# Mutating a minibinder against a bacterial plasmid stabilization protein

The binder covered a mostly helical surface on its target, a bacterial plasmid stabilization system protein. Nonpolar side chains made up much of this surface, with acidic residues set among them.

Target sequence: MFLKFSPQSALDLEEIGDYIARENPLRAISFLEELEKHCQKITETPEAFPLRKDFAHNLRMAVHGNYLIFFSVEFDMLRIERILHGARKIGELL

Starting minibinder, 67 residues: DEVKEIKARIFVRELKRALESGDKELVKELAKKLSSLMSVIKELFENSGVPEEFEEFLEAIERVARQ

Predicted starting complex, target first:
């Protein structure tokens, strides 16, 4: 299964990395690596993550610490749509 | 691929910030990760139209790391 990051999710990642880097530049890099590994892991069993019908059609969600990974699956592609801090107003950002 | 580029941009910004602030220990710690990101960082400077700044960036890091 192919993993892709949407343009908006790439911006989300950079914002997260910059936020963490304010306090710990080395941790920012390692955290993004952990997030990427988690996204790769999701591609192994994407259907283990239930559809979130309260959001956009075909949207699924996984949890990574305080962050939420939103993704969709079409054929053999898993696309990361957003990565958002769980304390944010998720509905307005989706 | 996209994540490697994001990591490289953050790394370059934070290394430049550490250089500007004179934080030698942070520069040395960040420089340890430089080799694993070298090709992506070089591409970043080339794609930004400033390939000559890549060598300047490396020289600045080396000057501080030797101190």
């Amino acid at each position: 299964m192919f993993l892709k990051f949407s343009p908006q999710s790439a911006l989300d990642l950079e914002e997260i990395g910059d936020y963490i880097a304010r306090e710990n530049p080395l941790r920012a890099i390692s955290f993004l690596e952990e997030l990427e590994k988690h996204c790769q892991k999701i591609t192994e069993t994407p259907e283990a993550f239930p559809l979130r019908k309260d959001f956009a059609h075909n949207l699924r969600m996984a949890v990574h610490g305080n962050y939420l990974i939103f993704f969709s699956v079409e054929f053999d592609m898993l696309r990361i749509e957003r990565i958002l801090h769980g304390a944010r107003k998720i509905g307005e950002l989706l | 691929d996209e994540v490697k580029e994001i990591k490289a941009r953050i790394f370059v910004r934070e290394l430049k910030r550490a250089l500007e602030s004179g934080d030698k220990e942070l520069v040395k710690e960040l420089a340890k990760k430089l080799s694993s990101l070298m090709s992506v960082i070089k591409e970043l400077f080339e794609n930004s139209g400033v390939p000559e700044e890549f060598e300047e960036f490396l020289e600045a890091i080396e000057r501080v790391a030797r101190q």

On the target, one helical stretch presented A10, L13, E14, G17, D18 and A21, another presented P25, L26, I29, L32, E33 and E36, and a strand contributed F5. The binder's first helix made most of the contacts, while its second lay against target P25, L26 and I29. All structures and effects on binding described here were computed, not measured.

## Variant 1

With K to D at position 7 and F to D at position 11, the binder's predicted grip on the target loosened sharply. Binder K7 had rested against target L32 and formed a salt bridge with E33, while binder F11 had only grazed target I29. The variant could not be placed reliably, but an aspartate facing target E33 plausibly turned attraction into repulsion. The starting design remained the running best.

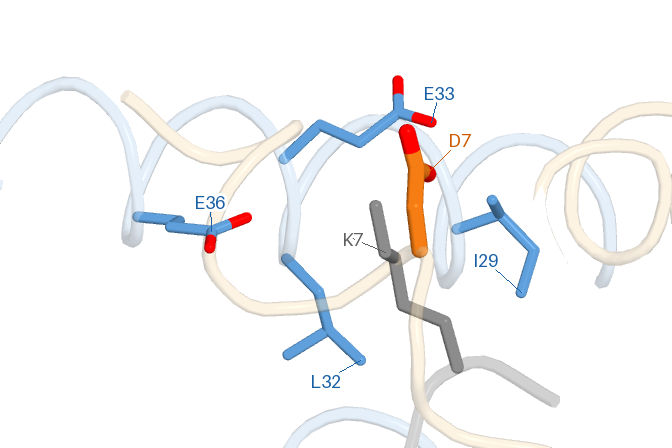
K to D at position 7, overlaid on the earlier pose, with the old side chain gray, the new one orange and target I29, L32, E33 and E36 blue. Each close-up shows one of several predicted models, with close polar atoms joined by dashes; the text counts only contacts that most of the models share.

## Variant 2

The computed effect of K to M at position 7 and R to K at position 13 was strongly unfavorable for binding. Binder M7 still touched target L32 and E33 but had no charge for a salt bridge. Binder K13 preserved the bridges to target E14 and D18. Leaving target E33 beside a nonpolar side chain may have been costly, though the two mutations were not separated. Neither was kept.

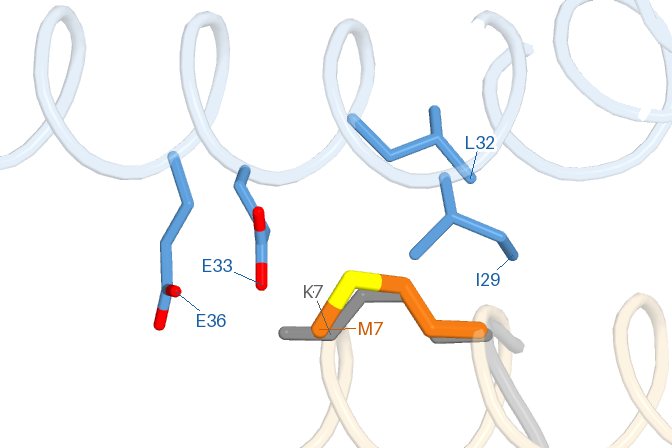
K to M at position 7, with target I29, L32, E33 and E36.

## Variant 3

With E to L at position 2 and R to W at position 9, binding was expected to fall far below the running best. Binder E2 had barely reached target F5, and L2 now rested on target A10. However, binder R9's salt bridge to target E14 disappeared, and the tryptophan found no steady partner. The lost charge pair may have outweighed the added nonpolar contact. Both mutations were dropped.

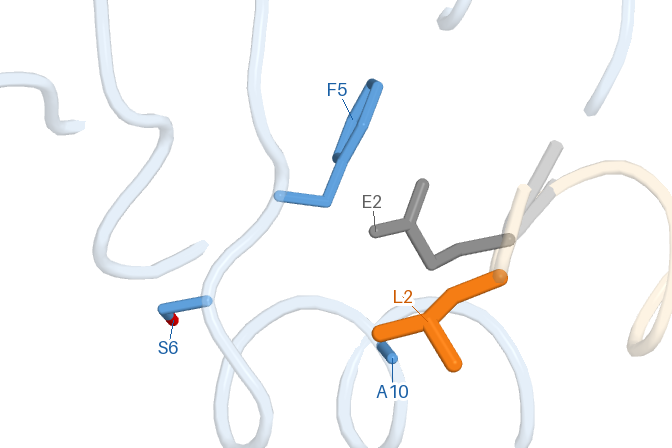
E to L at position 2, with target F5, S6 and A10.

## Variant 4

K to Q at position 7 with I to L at position 10 was predicted to be an improvement. Binder Q7 gave up the salt bridge to target E33 but stayed against L32 and E33, and its amide formed a hydrogen bond to the backbone of target I29. Binder L10 kept target G17 and I29 while trading E14 for A28. Binder R13 lost its bridge to target E14. The hydrogen bond, a better fit from leucine's different branching, or both could explain the gain. This variant became the running best.

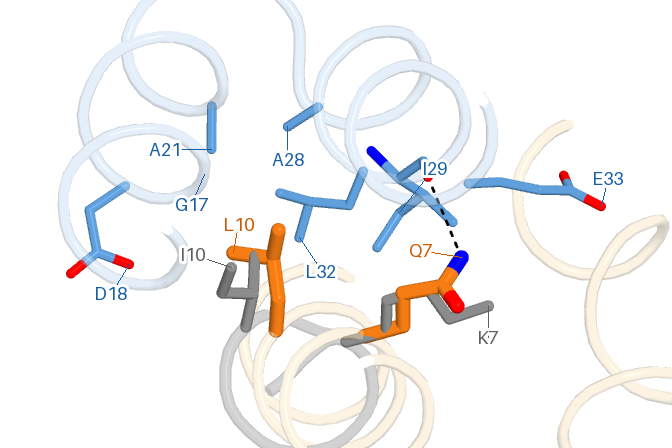
I to L at position 10 and K to Q at position 7, with target G17, A28, I29, L32 and E33.

## Variant 5

After I to V at position 6 and R to K at position 13, the modelled binder held the target more loosely than the running best did. Binder V6 still met target A10, L13 and E14, and binder K13 still paired with target D18. However, binder Q7 lost its backbone hydrogen bond, suggesting that the shorter side chains altered how the helix sat. The pair was discarded.

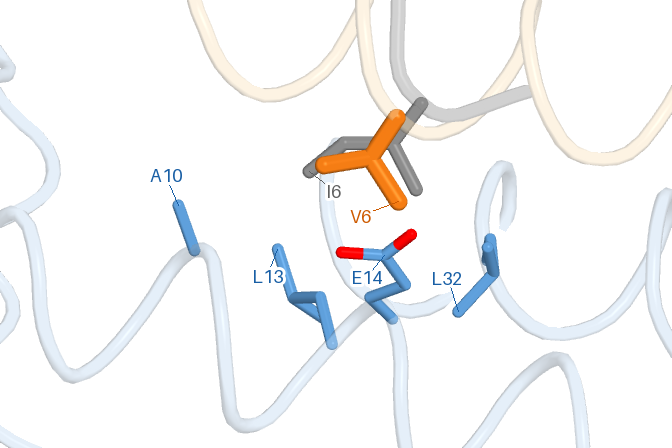
I to V at position 6, with target A10, L13, E14 and L32.

## Variant 6

Against the running best, Q to D at position 7 and R to P at position 9 were predicted to make a far poorer binder. No dependable pose emerged. Charged aspartate cannot donate the hydrogen bond that binder Q7 gave to target I29. Proline cannot replace binder R9's salt bridge to target E14, and may also have distorted the first helix. Neither was kept.

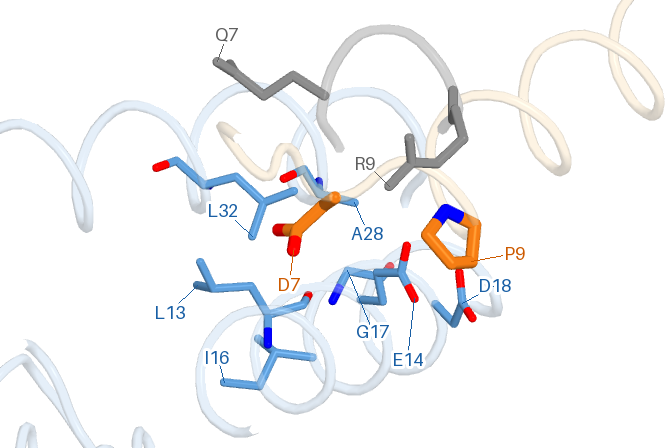
Q to D at position 7 and R to P at position 9, overlaid on the earlier pose, with target L13, E14, D18 and L32.

## Variant 7

The predicted grip loosened with L to V at position 10 and R to K at position 13. Binder V10 touched target E14 and G17 but no longer reached A28 or I29. Binder K13 bridged both target E14 and D18, and binder E2 gained a hydrogen bond to the backbone of target F5. These polar gains may not have repaid the lost nonpolar packing. The running best stood.

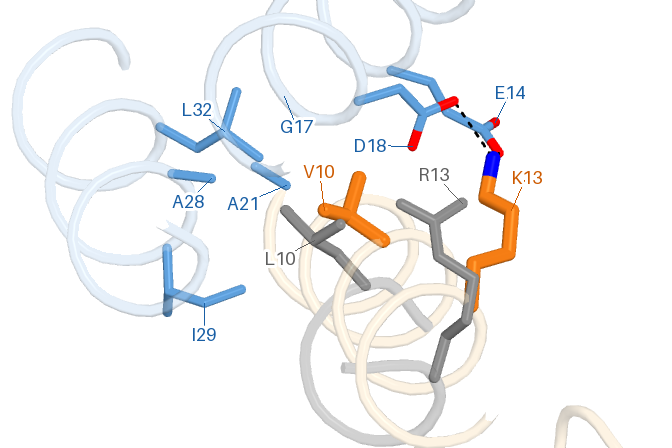
L to V at position 10 and R to K at position 13, with target E14, G17, D18, A28 and I29.

## Variant 8

Q to W at position 7 with R to V at position 13 had a strongly unfavorable computed effect on binding. The variant's placement was uncertain, leaving only the old contacts as a guide. Tryptophan may have been too bulky for the space beside target I29, L32 and E33, and valine could not supply arginine's salt bridge to target D18. Both were dropped.

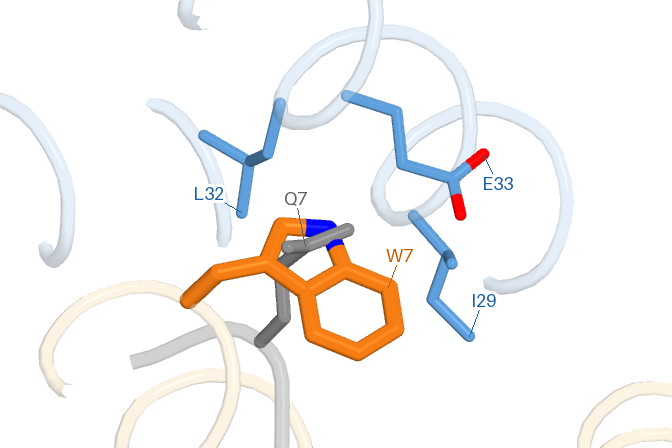
Q to W at position 7, with target I29, L32 and E33.

## Variant 9

With D to S at position 1 and K to F at position 33, binding was expected to increase relative to the running best. At the binder's N terminus, D1 had put a negative charge near target E36, whereas serine formed a hydrogen bond with it. On the second helix, binder K33 had touched only target I29, while the phenylalanine spread across target L26, I29 and S30. Relief of repulsion and broader packing were both plausible contributors. The two mutations were carried forward in the new running best.

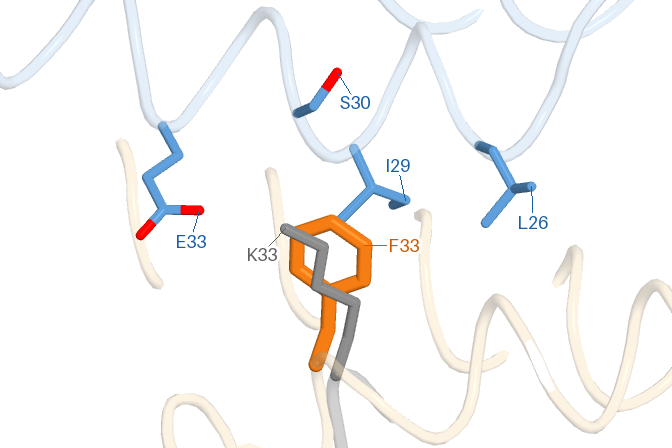
K to F at position 33, with target L26, I29, S30 and E33.

## Variant 10

I to Q at position 6 with R to V at position 13 was predicted to be a large setback. No reliable pose was obtained. Binder I6 had covered target A10, L13 and E14, a largely nonpolar patch that probably suited an amide poorly. Valine also removed the positive charge that had paired with target D18. Neither mutation was retained.

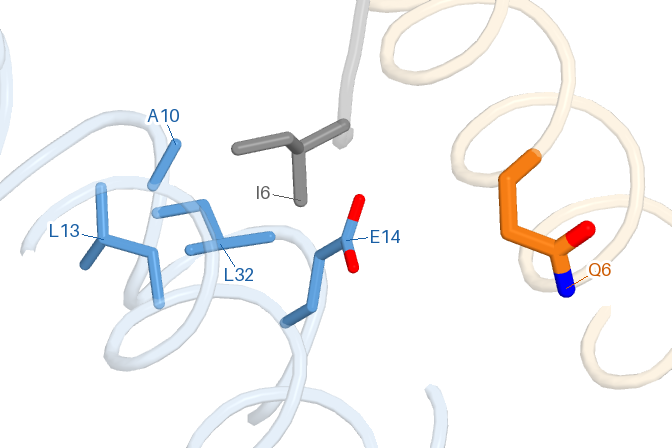
I to Q at position 6, overlaid on the earlier pose, with target A10, L13, E14 and L32.

## Variant 11

After I to V at position 6 and R to K at position 13, now made in the newer running best, the modelled binder held the target more loosely. Binder K13 kept the bridge to target D18, but binder V6 fell short of target A10, and binder R9 lost its bridge to target E14. The lost contacts differed from those in variant 5, yet both results suggested that conservative swaps could disturb their neighbors. The pair was again discarded.

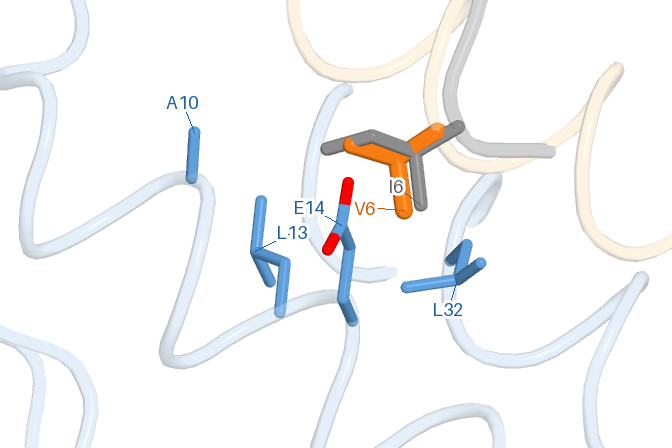
I to V at position 6, with target A10, L13, E14 and L32.

## Variant 12

A to G at position 8 and V to A at position 40 were predicted to leave a far poorer binder than the running best. Neither position touched the target steadily before or after, so direct contacts did not explain the result. Elsewhere, binder E2 left target F5 and binder Q7 left target L32, while binder F11 and L37 settled on target I29. Glycine's flexibility or weaker internal packing may have shifted the helices. Both mutations were dropped.

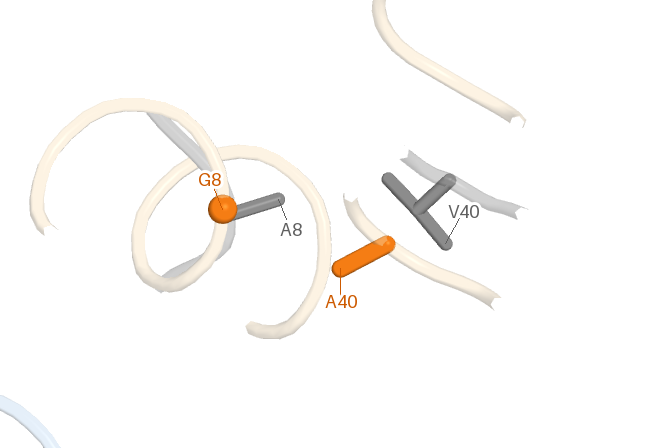
A to G at position 8 and V to A at position 40, with no target residue near enough to draw.

## Variant 13

With Q to Y at position 7 and E to G at position 14, the predicted grip loosened greatly. The variant could not be positioned with confidence. A tyrosine ring probably could not reproduce glutamine's hydrogen bond to the backbone of target I29. Glycine removed the side chain that had lain on target A21 and P25, and may have weakened the helix. The running best was unchanged.

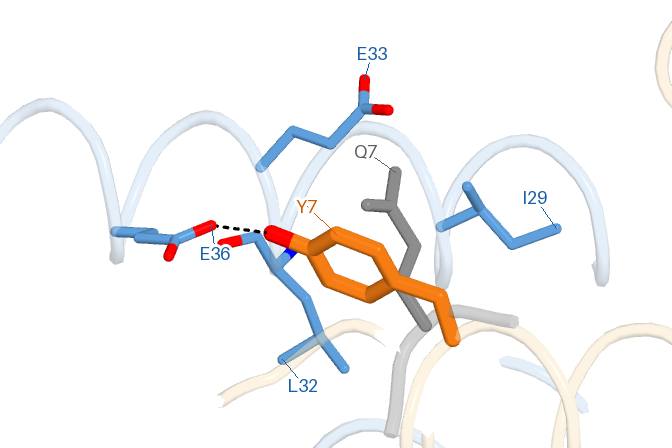
Q to Y at position 7, with target I29, L32, E33 and E36.

## Variant 14

The computed effect of L to F at position 10 and F to V at position 33 was strongly unfavorable. Binder F10 lay against target E14, G17 and D18, losing leucine's contacts with target A28 and I29. Binder V33 only brushed target I29, where the ring had covered L26, I29 and S30. Both mutations thus withdrew packing from target I29, a plausible cause of the decline. Neither was kept.

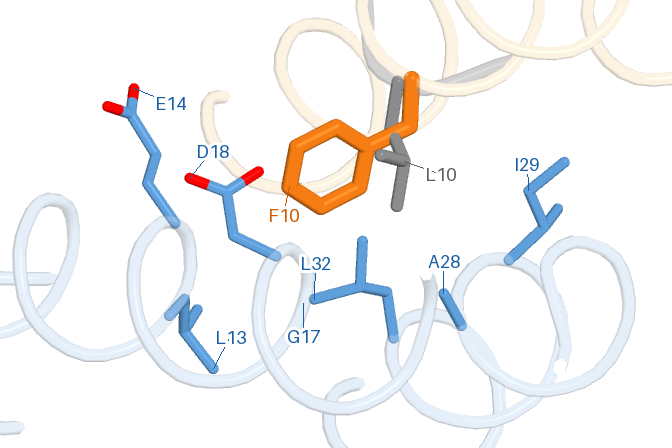
L to F at position 10, with target E14, G17, D18, A28 and I29.

## Variant 15

With Q to V at position 7 and E to M at position 14, binding was expected to decrease steeply. Binder V7 still touched target I29 and L32 but could not form the backbone hydrogen bond. Binder M14 kept target A21 and P25 and added I29. Meanwhile, binder L10 lost target I29 and binder F33 lost target S30. A new salt bridge from binder E2 to target K4 apparently did not compensate, and the variant was set aside.

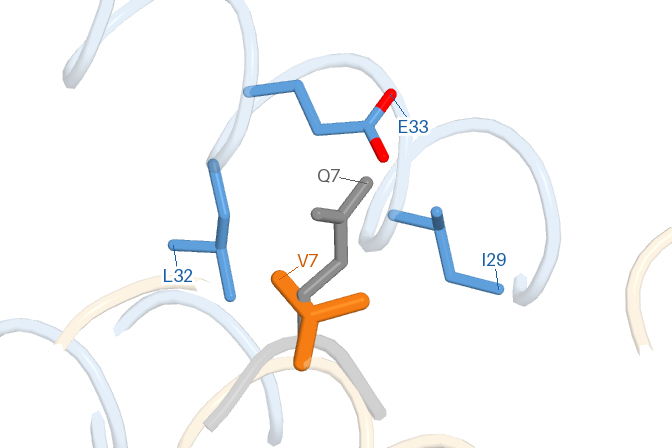
Q to V at position 7, with target I29, L32 and E33.

## Variant 16

L to K at position 10 with E to H at position 14 was predicted to be a major setback. No trustworthy pose resulted. Lysine would have brought a charge to leucine's nonpolar site on target G17, A28 and I29, where shedding water was probably costly. Histidine's effect beside target A21 and P25 could not be judged separately. Both were dropped.

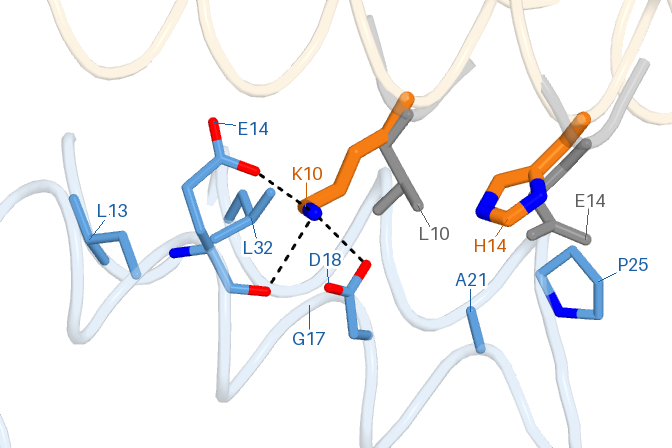
L to K at position 10 and E to H at position 14, with target E14, G17, D18, A21 and P25.

## Variant 17

After F to T at position 11 and E to F at position 29, the modelled binder held on far more loosely than the running best. Binder T11 rested on target I29, which phenylalanine had only grazed, and binder F29 met target L26 as glutamate had. The losses lay elsewhere: binder Q7, L26 and F33 stopped packing against target I29, P25 and S30, respectively. This suggested a shift in how both helices sat. Neither mutation was retained.

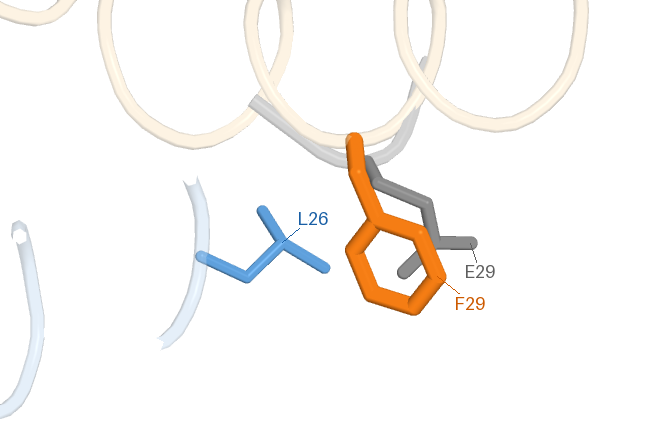
E to F at position 29, with target L26 and the old binder overlaid on the new pose.

## Variant 18

Against the running best, R to G at position 9 and L to A at position 26 were predicted to give a much poorer binder. Its pose was unreliable. Glycine removed the charge that had paired with target E14, and alanine was probably too short to reach target P25 as leucine had, so each helix may have lost a foothold. The running best stood.

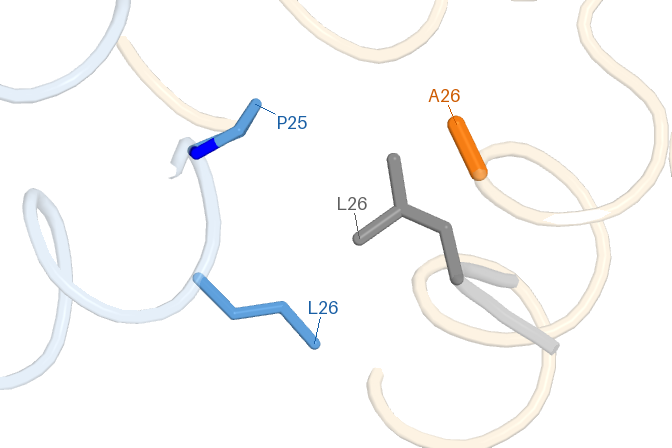
L to A at position 26, with target P25 and L26.

## The final design and what the target wants

The best design overall was variant 9, predicted to bind far better than the start. It carried D to S at position 1, K to Q at position 7, I to L at position 10 and K to F at position 33.

Final sequence: SEVKEIQARLFVRELKRALESGDKELVKELAKFLSSLMSVIKELFENSGVPEEFEEFLEAIERVARQ

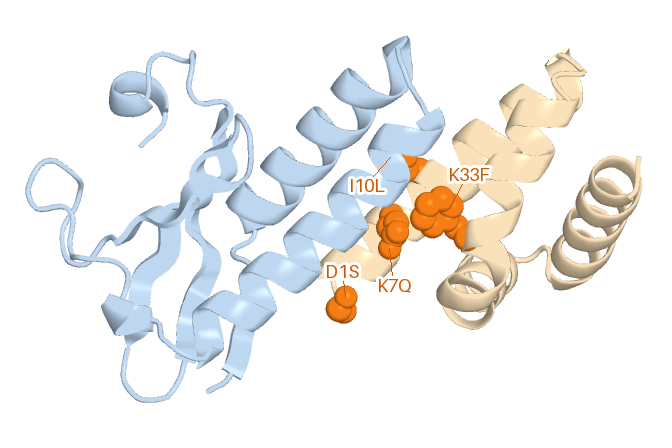
The whole final complex, with the target pale blue, the binder pale orange and side chains differing from the start as orange spheres.

The predictions favored nonpolar side chains sized to their sites: binder I6 on target A10 and L13, binder L10 on target G17, A28 and I29, and binder F33 across target L26, I29 and S30. Binder V3, E14, L26 and L30 extended the packing. The favored polar residues each had a specific partner: binder Q7 with the backbone of target I29, binder S1 with target E36, and binder R9 and R13 with target E14 and D18, respectively. Because mutations came in pairs, each single-position preference remained an inference.

The predictions argued against acidic residues facing target E33 or E36, smaller or polar residues at binder positions 6 and 10, aromatic rings at positions 7 and 10, and replacing either arginine. They also favored keeping glycine and proline out of the first helix, even at a position that did not touch the target.